# Reading a nanobody interface with a stress-response barrel protein

The target was a stress-response A/B barrel domain-containing protein from the fungal group Ustilaginomycotina, possibly one domain of a longer chain.

Target sequence: MPLIHIVLLKVKADIFEKGNGKDELVAKLDSLKELPIAKTNCQELSWGPPVYSERAKGWNYGLYTKFADKAAFEQYRDDEGHRSFVQTAITPNVDEVMAYDFEY

Starting nanobody: QVQLQESGGGLVQPGGSLRLSCAASGSIFRIYEMGWYRQVPGKERELVATIDIYRRTIFADSARGRFTISRGNAKNTVYLQMNNLKPEDTAVYYCWSRLTPDDEAGTWGQGTQVTVSS

Co-folded model of the target and the binder:
């Protein structure tokens, strides 16, 4: 069964409201698609800010990814390159993370 | 709910060493991953090193080879041994932890100052 992995971020206001700190973080987040594990296992991968910020309840950046099945997602999740990406690009720059996964 | 307490920071000369310690309280379960980040005023917080319950480690390039990370199995405690310290290592060092693999934001300590000055 295909798996959709949705991640919402509350990126720290200091980053998104400061000069070039936002552009640097966005570029770092965009680099996720260049990871070998993402190239092999993600059928779709897109980042974006909320279209309607007033409805987003403080969530200010989002990731949509699609995997062929749960095993492909678990391989991606546990990959060293992906784990390093999370710890360098996400963990220091966010107040909260929400992940929502479903199969269809 | 998890609370982190850092210790071991201070003033050291270039080339010197420091050992940082962090103890976690408020959880009866082993914490999945613990580690250290650092922040220079006016700059973003950055990874130094992490270690998980399987002792897998991740190091920033700036720390690799000079720093080592370990954890105590019985006491949710993490240690950072910092050797050959340089002035650019001057920062506030924050302990970080996550209780489960899916808690990517994690929990932060209050920080301990490390100053490397001649």
């Amino acid at each position: 069964m295909p798996l959709i992995h949705i991640v919402l971020l509350k990126v720290k206001a200091d980053i998104f409201e400061k000069g070039n700190g936002k552009d640097e973080l966005v570029a770092k987040l965009d680099s996720l698609k260049e990871l070998p594990i993402a190239k092999t296992n993600c059928q779709e991968l897109s980042w974006g800010p909320p279209v309607y910020s007033e409805r987003a309840k403080g969530w200010n950046y989002g990731l949509y990814t699609k995997f062929a099945d749960k095993a492909a997602f678990e391989q991606y999740r546990d990959d060293e390159g992906h784990r390093s990406f999370v710890q360098t690009a996400i963990t220091p720059n966010v107040d909260e993370v929400m992940a929502y996964d479903f199969e269809y | 709910q998890v609370q982190l307490q850092e210790s071991g920071g201070g003033l050291v000369q270039p080339g010197g060493s420091l050992r940082l310690s962090c103890a976690a309280s408020g959880s009866i379960f082993r914490i999945y991953e613990m580690g250290w980040y650092r922040q220079v005023p006016g700059k973003e917080r950055e990874l130094v090193a992490t270690i998980d319950i399987y002792r897998r480690t991740i190091f920033a390039d700036s720390a690799r080879g000079r720093f080592t990370i370990s954890r105590g199995n019985a006491k949710n405690t993490v240690y950072l041994q910092m050797n050959n310290l340089k002035p650019e290592d001057t920062a506030v060092y924050y302990c970080w932890s996550r209780l489960t693999p899916d808690d990517e934001a994690g929990t932060w300590g209050q920080g301990t100052q490390v100053t490397v000055s001649s």

The site ran along a helical stretch of the target, including R83, Q87 and T91, then through a loop into a strand ending the site at V97. The nanobody met it with its framework and its three variable loops, CDR1 to CDR3. Numbering is sequential along each chain and follows no antibody scheme.

Every structure and outcome here came from computation, not from an assay. Each trial mutated the template, meaning the best design so far.

## Trial 1: A105P

In CDR3, A105 rested against target E96. Proline here scored above the starting design and was carried into the template. P105 touched target T91, V94 and D95, while binder E104 left target V86 and traded its backbone hydrogen bond to T91 for another bond to that residue. Proline restricts the backbone, so it may have steadied the loop against the target.

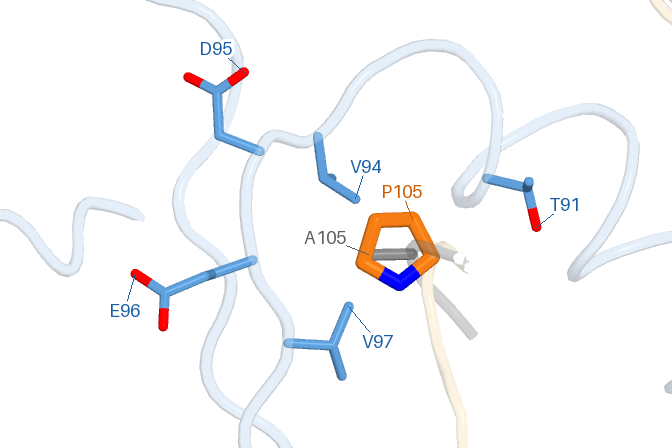
A105P near target T91 and V94 to V97, with the old side chain gray, the new one orange and target residues blue. Here and below, any dashes link polar atoms that lie close in one sampled model; the text goes by what most predictions agree on, which may be fewer bonds.

## Trial 2: W96H/T100S/E104Y

Within CDR3, W96 lay against target T91, T100 had no steady partner, and E104 hydrogen-bonded to T91 while touching target V97. The modelled interface deteriorated. H96 still reached T91, but Y104 lay on target V86 and V97 without the hydrogen bond, and binder P105 lost T91 and V94. Removing the glutamate was a plausible cause, though it was not isolated.

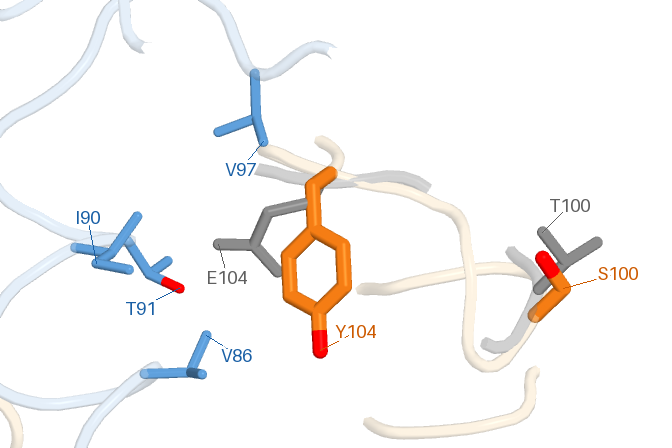
E104Y and T100S, with target V86, I90, T91 and V97.

## Trial 3: D103S

D103, also in CDR3, made no lasting contact with the target. Serine was disfavored by the calculation. It found no partner either, and binder P105 slipped off target T91. The contacts explained little, although aspartate may have helped shape the loop.

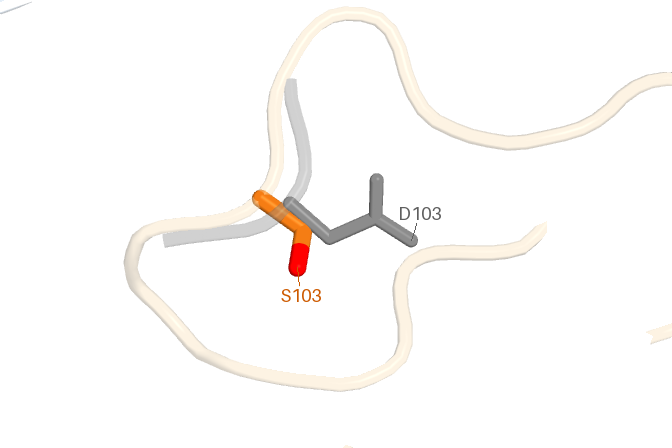
D103S, with no target residue close enough to draw.

## Trial 4: T50L

T50 in CDR2 sat against target Q87 and hydrogen-bonded to it. The mutant scored far below the template. Leucine still touched Q87 but had no hydroxyl to bond with. Binder I58 lost target R83 and S84, and framework Y37 lost target T91, suggesting that the larger side chain also disturbed the surrounding fit.

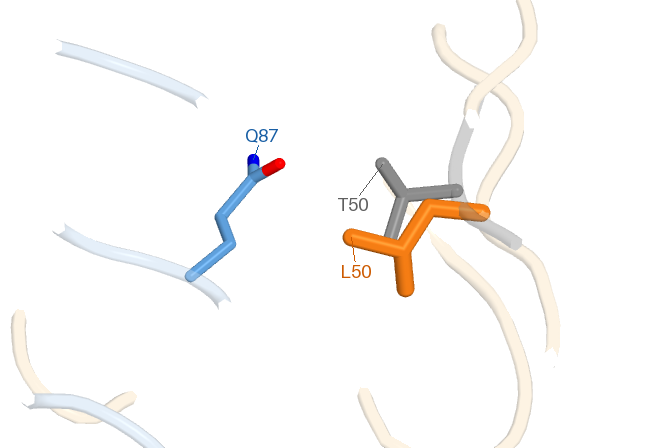
T50L beside target Q87.

## Trial 5: D52Y

D52 in CDR2 formed a salt bridge with target R83. With tyrosine, the modelled interface deteriorated sharply. The nanobody could not be placed reliably, so no new contacts could be read. A bulky, neutral ring was probably a poor substitute for a small acid facing arginine.

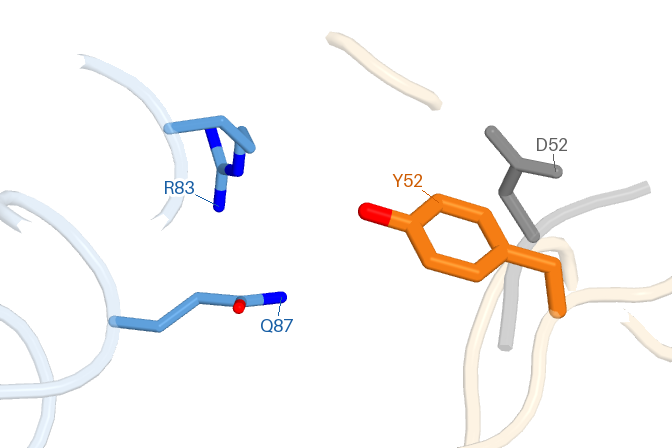
D52Y with target R83 and Q87.

## Trial 6: R56S

R56 in CDR2 lay close to target R83, bringing two positive charges together. The calculation strongly disfavored serine, which only grazed R83. Relieving charge repulsion might have been expected to help, so the contacts did not explain this result.

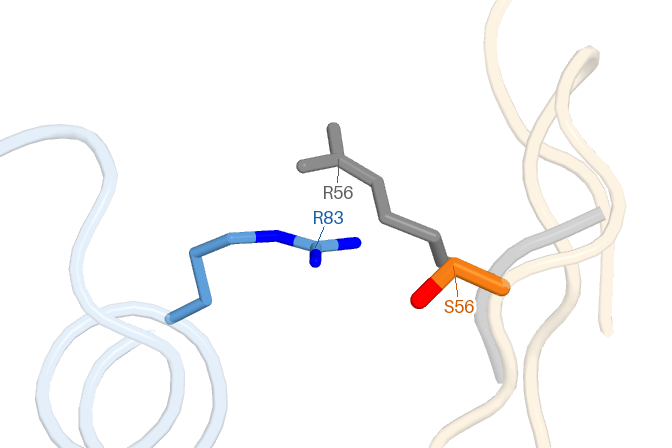
R56S beside target R83.

## Trial 7: D52S/R56I/I58W

All three CDR2 residues faced target R83: D52 paired with it, R56 lay nearby, and I58 touched both it and S84. The combination scored far below the template and gave no trustworthy pose. Losing the acid, losing the arginine or adding a large ring could each have contributed.

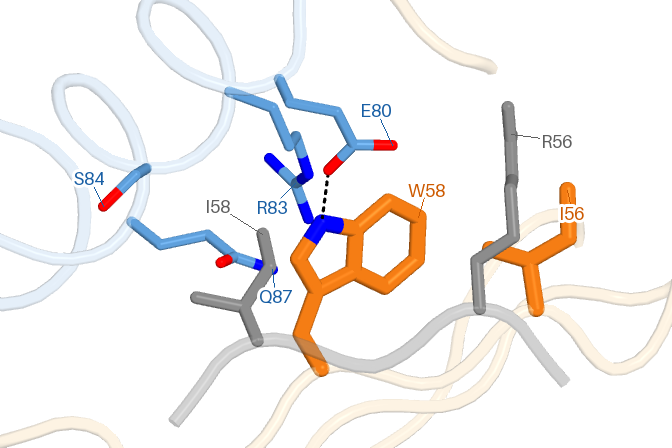
I58W and R56I, with target E80, R83, S84 and Q87.

## Trial 8: I58V/W96V/E104Y

Binder I58 covered target R83 and S84, while W96 and E104 in CDR3 met target T91. This set was heavily disfavored. V58 touched target S84 and Q87, V96 had no steady contact, and Y104 again lacked the T91 hydrogen bond. Framework R45 also left target P92 and approached the like-charged target K12. Withdrawing two side chains from T91 may have been especially costly.

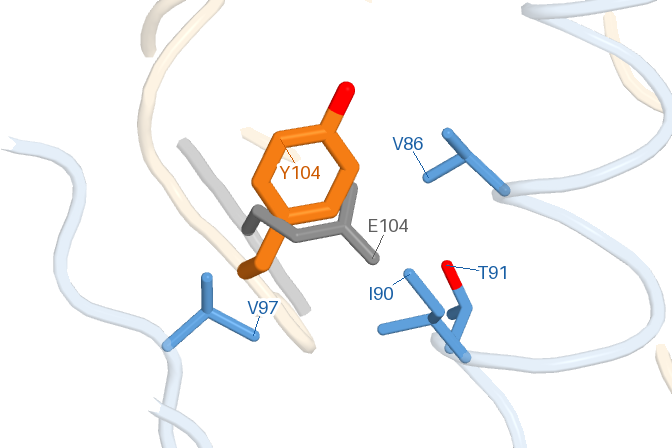
E104Y with target V86, I90, T91 and V97.

## Trial 9: T50Y

This mutation put an aromatic ring in place of binder T50, a hydrogen-bond partner of target Q87. The modelled interface deteriorated greatly, leaving the pose uncertain. Tyrosine also has a hydroxyl, but probably held it too far from the backbone to stand in for threonine.

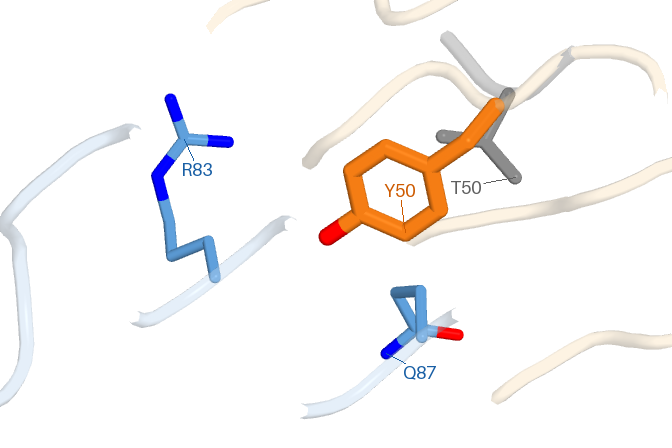
T50Y with target R83 and Q87.

## Trial 10: D52P/I58P/E104Q

In the template, D52 and I58 engaged target R83, and E104 bonded to target T91. The variant scored far lower. P52 scarcely reached R83, P58 had no stable partner, and Q104 kept only target V97. Two prolines may have distorted CDR2, but their effect could not be separated from the lost T91 bond.

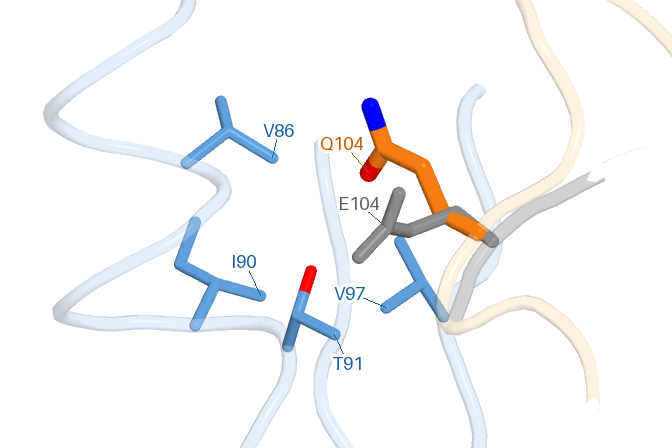
E104Q with target V86, I90, T91 and V97.

## Trial 11: T50I

Isoleucine kept the branched shape of binder T50, whose hydroxyl group faced target Q87. It was strongly disfavored by the calculation. I50 touched Q87 without a hydrogen bond, and binder P105 lost target T91. Together with leucine and tyrosine, this suggested that the position needed a side chain both small and polar.

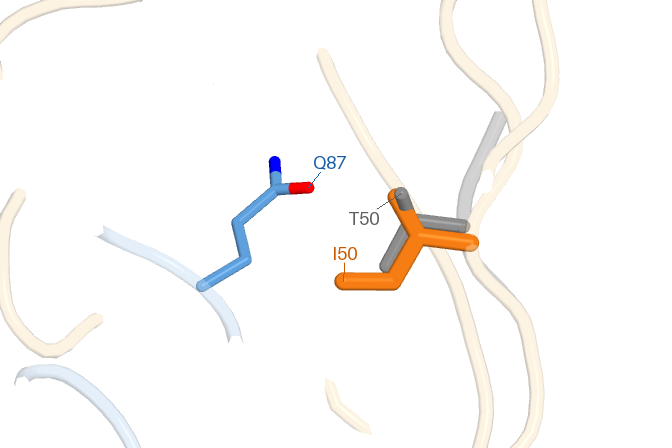
T50I beside target Q87.

## Trial 12: I28V/Y54K/W96H

Neither I28 in CDR1 nor Y54 in CDR2 had a steady target contact, while W96 in CDR3 leaned on target T91. The modelled interface improved, and all three mutations entered the template.

V28 remained without a partner, K54 brushed target D78, and H96 kept T91. Elsewhere, salt bridges appeared from binder R56 to target D78 and from binder D102 to target R77. Framework L47 gained target Q87, although binder P105 lost T91. The gain may have come from a shift that let existing charges pair, but no single mutation could be credited.

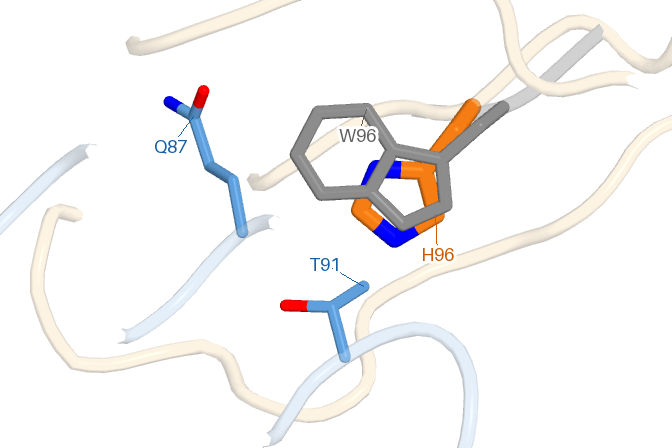
W96H with target Q87 and T91.

## Trial 13: H96W/T100S/E104Y

In the new template's CDR3, H96 touched target T91 and T100 had no partner. E104 lay against target I90, T91 and V97, bonding to both the backbone and side chain of T91. The mutant scored below the template.

W96 reached target Q87 and T91, but Y104 kept only V97. Both new salt bridges disappeared, while binder D52 paired with target R83. T100S/E104Y had now lost alongside either histidine or tryptophan at position 96, pointing toward the missing glutamate without excluding T100S.

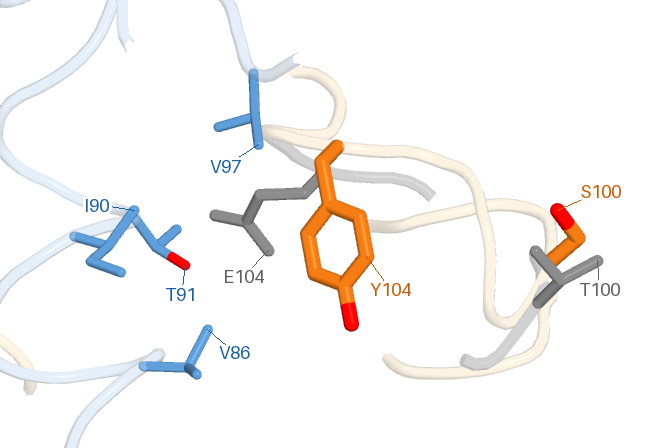
E104Y and T100S near target V86, I90, T91 and V97.

## Trial 14: Y32F/E33N/D102Y

In CDR1, Y32 skimmed target D78 and R83, and E33 hydrogen-bonded to target Q87. D102 in CDR3 paired with target R77. The calculation disfavored these mutations by a wide margin, and no reliable pose emerged. Removing two acids that each had a polar partner was a likely reason.

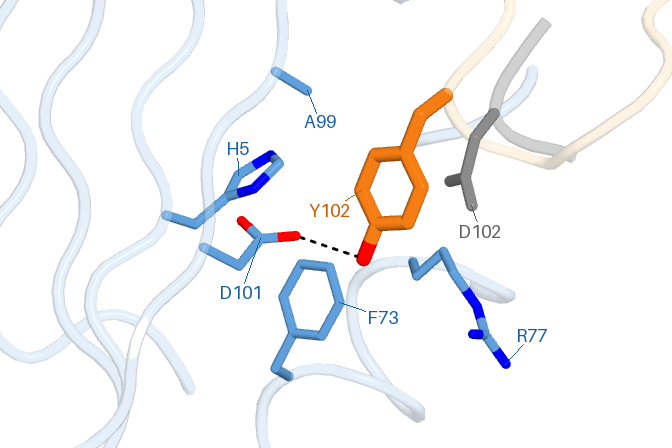
D102Y with target H5, F73, R77, A99 and D101.

## Trial 15: I58Y

Binder I58 lay across target E80, R83 and S84. With tyrosine in its place, the modelled interface deteriorated. Y58 hydrogen-bonded to S84, and binder E33 and D52 formed salt bridges with R83, but the bridges to target R77 and D78 were lost. The ring may have shifted the nanobody, costing more than the new bonds returned.

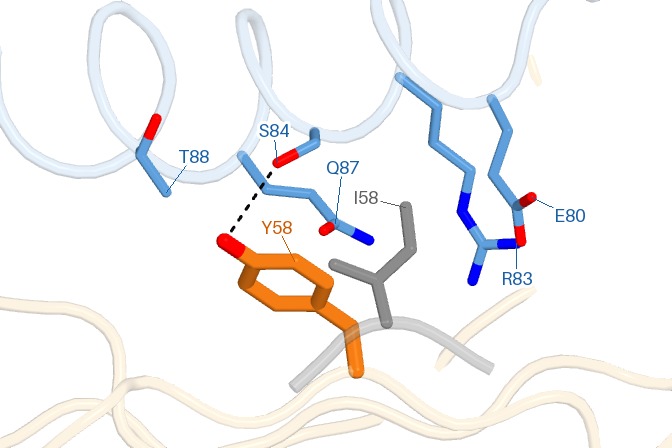
I58Y with target E80, R83, S84, Q87 and T88.

## Trial 16: E33Q/R56I/I58P

Binder E33 bonded to target Q87, binder R56 paired with target D78, and binder I58 rested on the helix. The result scored below the template. Q33 preserved its hydrogen bond, but I56 and P58 made no steady contact, and the bridge to target R77 vanished. Framework E44 gained target K28 and N93, suggesting that the nanobody had tilted away from its CDR2 contacts.

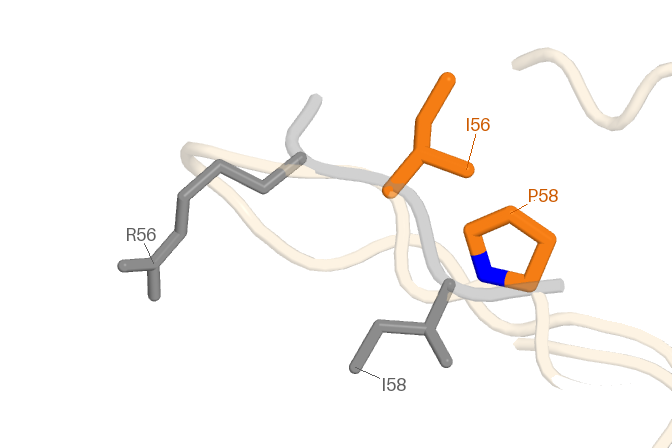
I58P and R56I, with the old binder laid onto the new pose and no target residue close enough to draw.

## What the predictions favored

The best design came from trial 12. It carried I28V/Y54K/W96H/A105P, scored far above the start and had a confidently predicted interface.

Final nanobody: QVQLQESGGGLVQPGGSLRLSCAASGSVFRIYEMGWYRQVPGKERELVATIDIKRRTIFADSARGRFTISRGNAKNTVYLQMNNLKPEDTAVYYCHSRLTPDDEPGTWGQGTQVTVSS

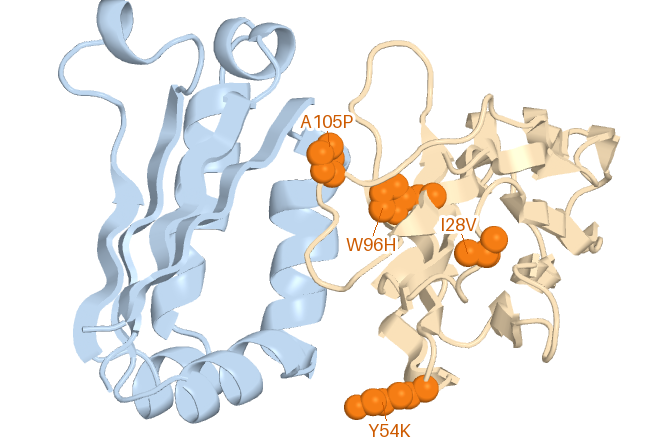
The final complex, with the target pale blue, the binder pale orange and side chains that differ from the start as orange spheres.

The predictions favored polar partners for target Q87, supplied by binder E33, Y37 and a small threonine at position 50. Around target T91, they favored a hydrogen-bonding glutamate at binder position 104 and the rings of Y37, H96 and W108, with proline at 105 against the adjoining loop and strand. At the charged end of the site, the preferred arrangement paired binder R56 with target D78 and binder D102 with target R77, while the aliphatic binder I58 covered the helix.

Single mutations argued against larger residues at binder position 50, tyrosine at 52 or 58, and serine at 56 or 103, even where the original residue looked dispensable. Replacing binder E104 and putting prolines in CDR2 were also disfavored, though tested only in combinations. Once the salt bridges to target R77 and D78 had formed, the predictions preferred the design that kept them over those that gained contacts elsewhere.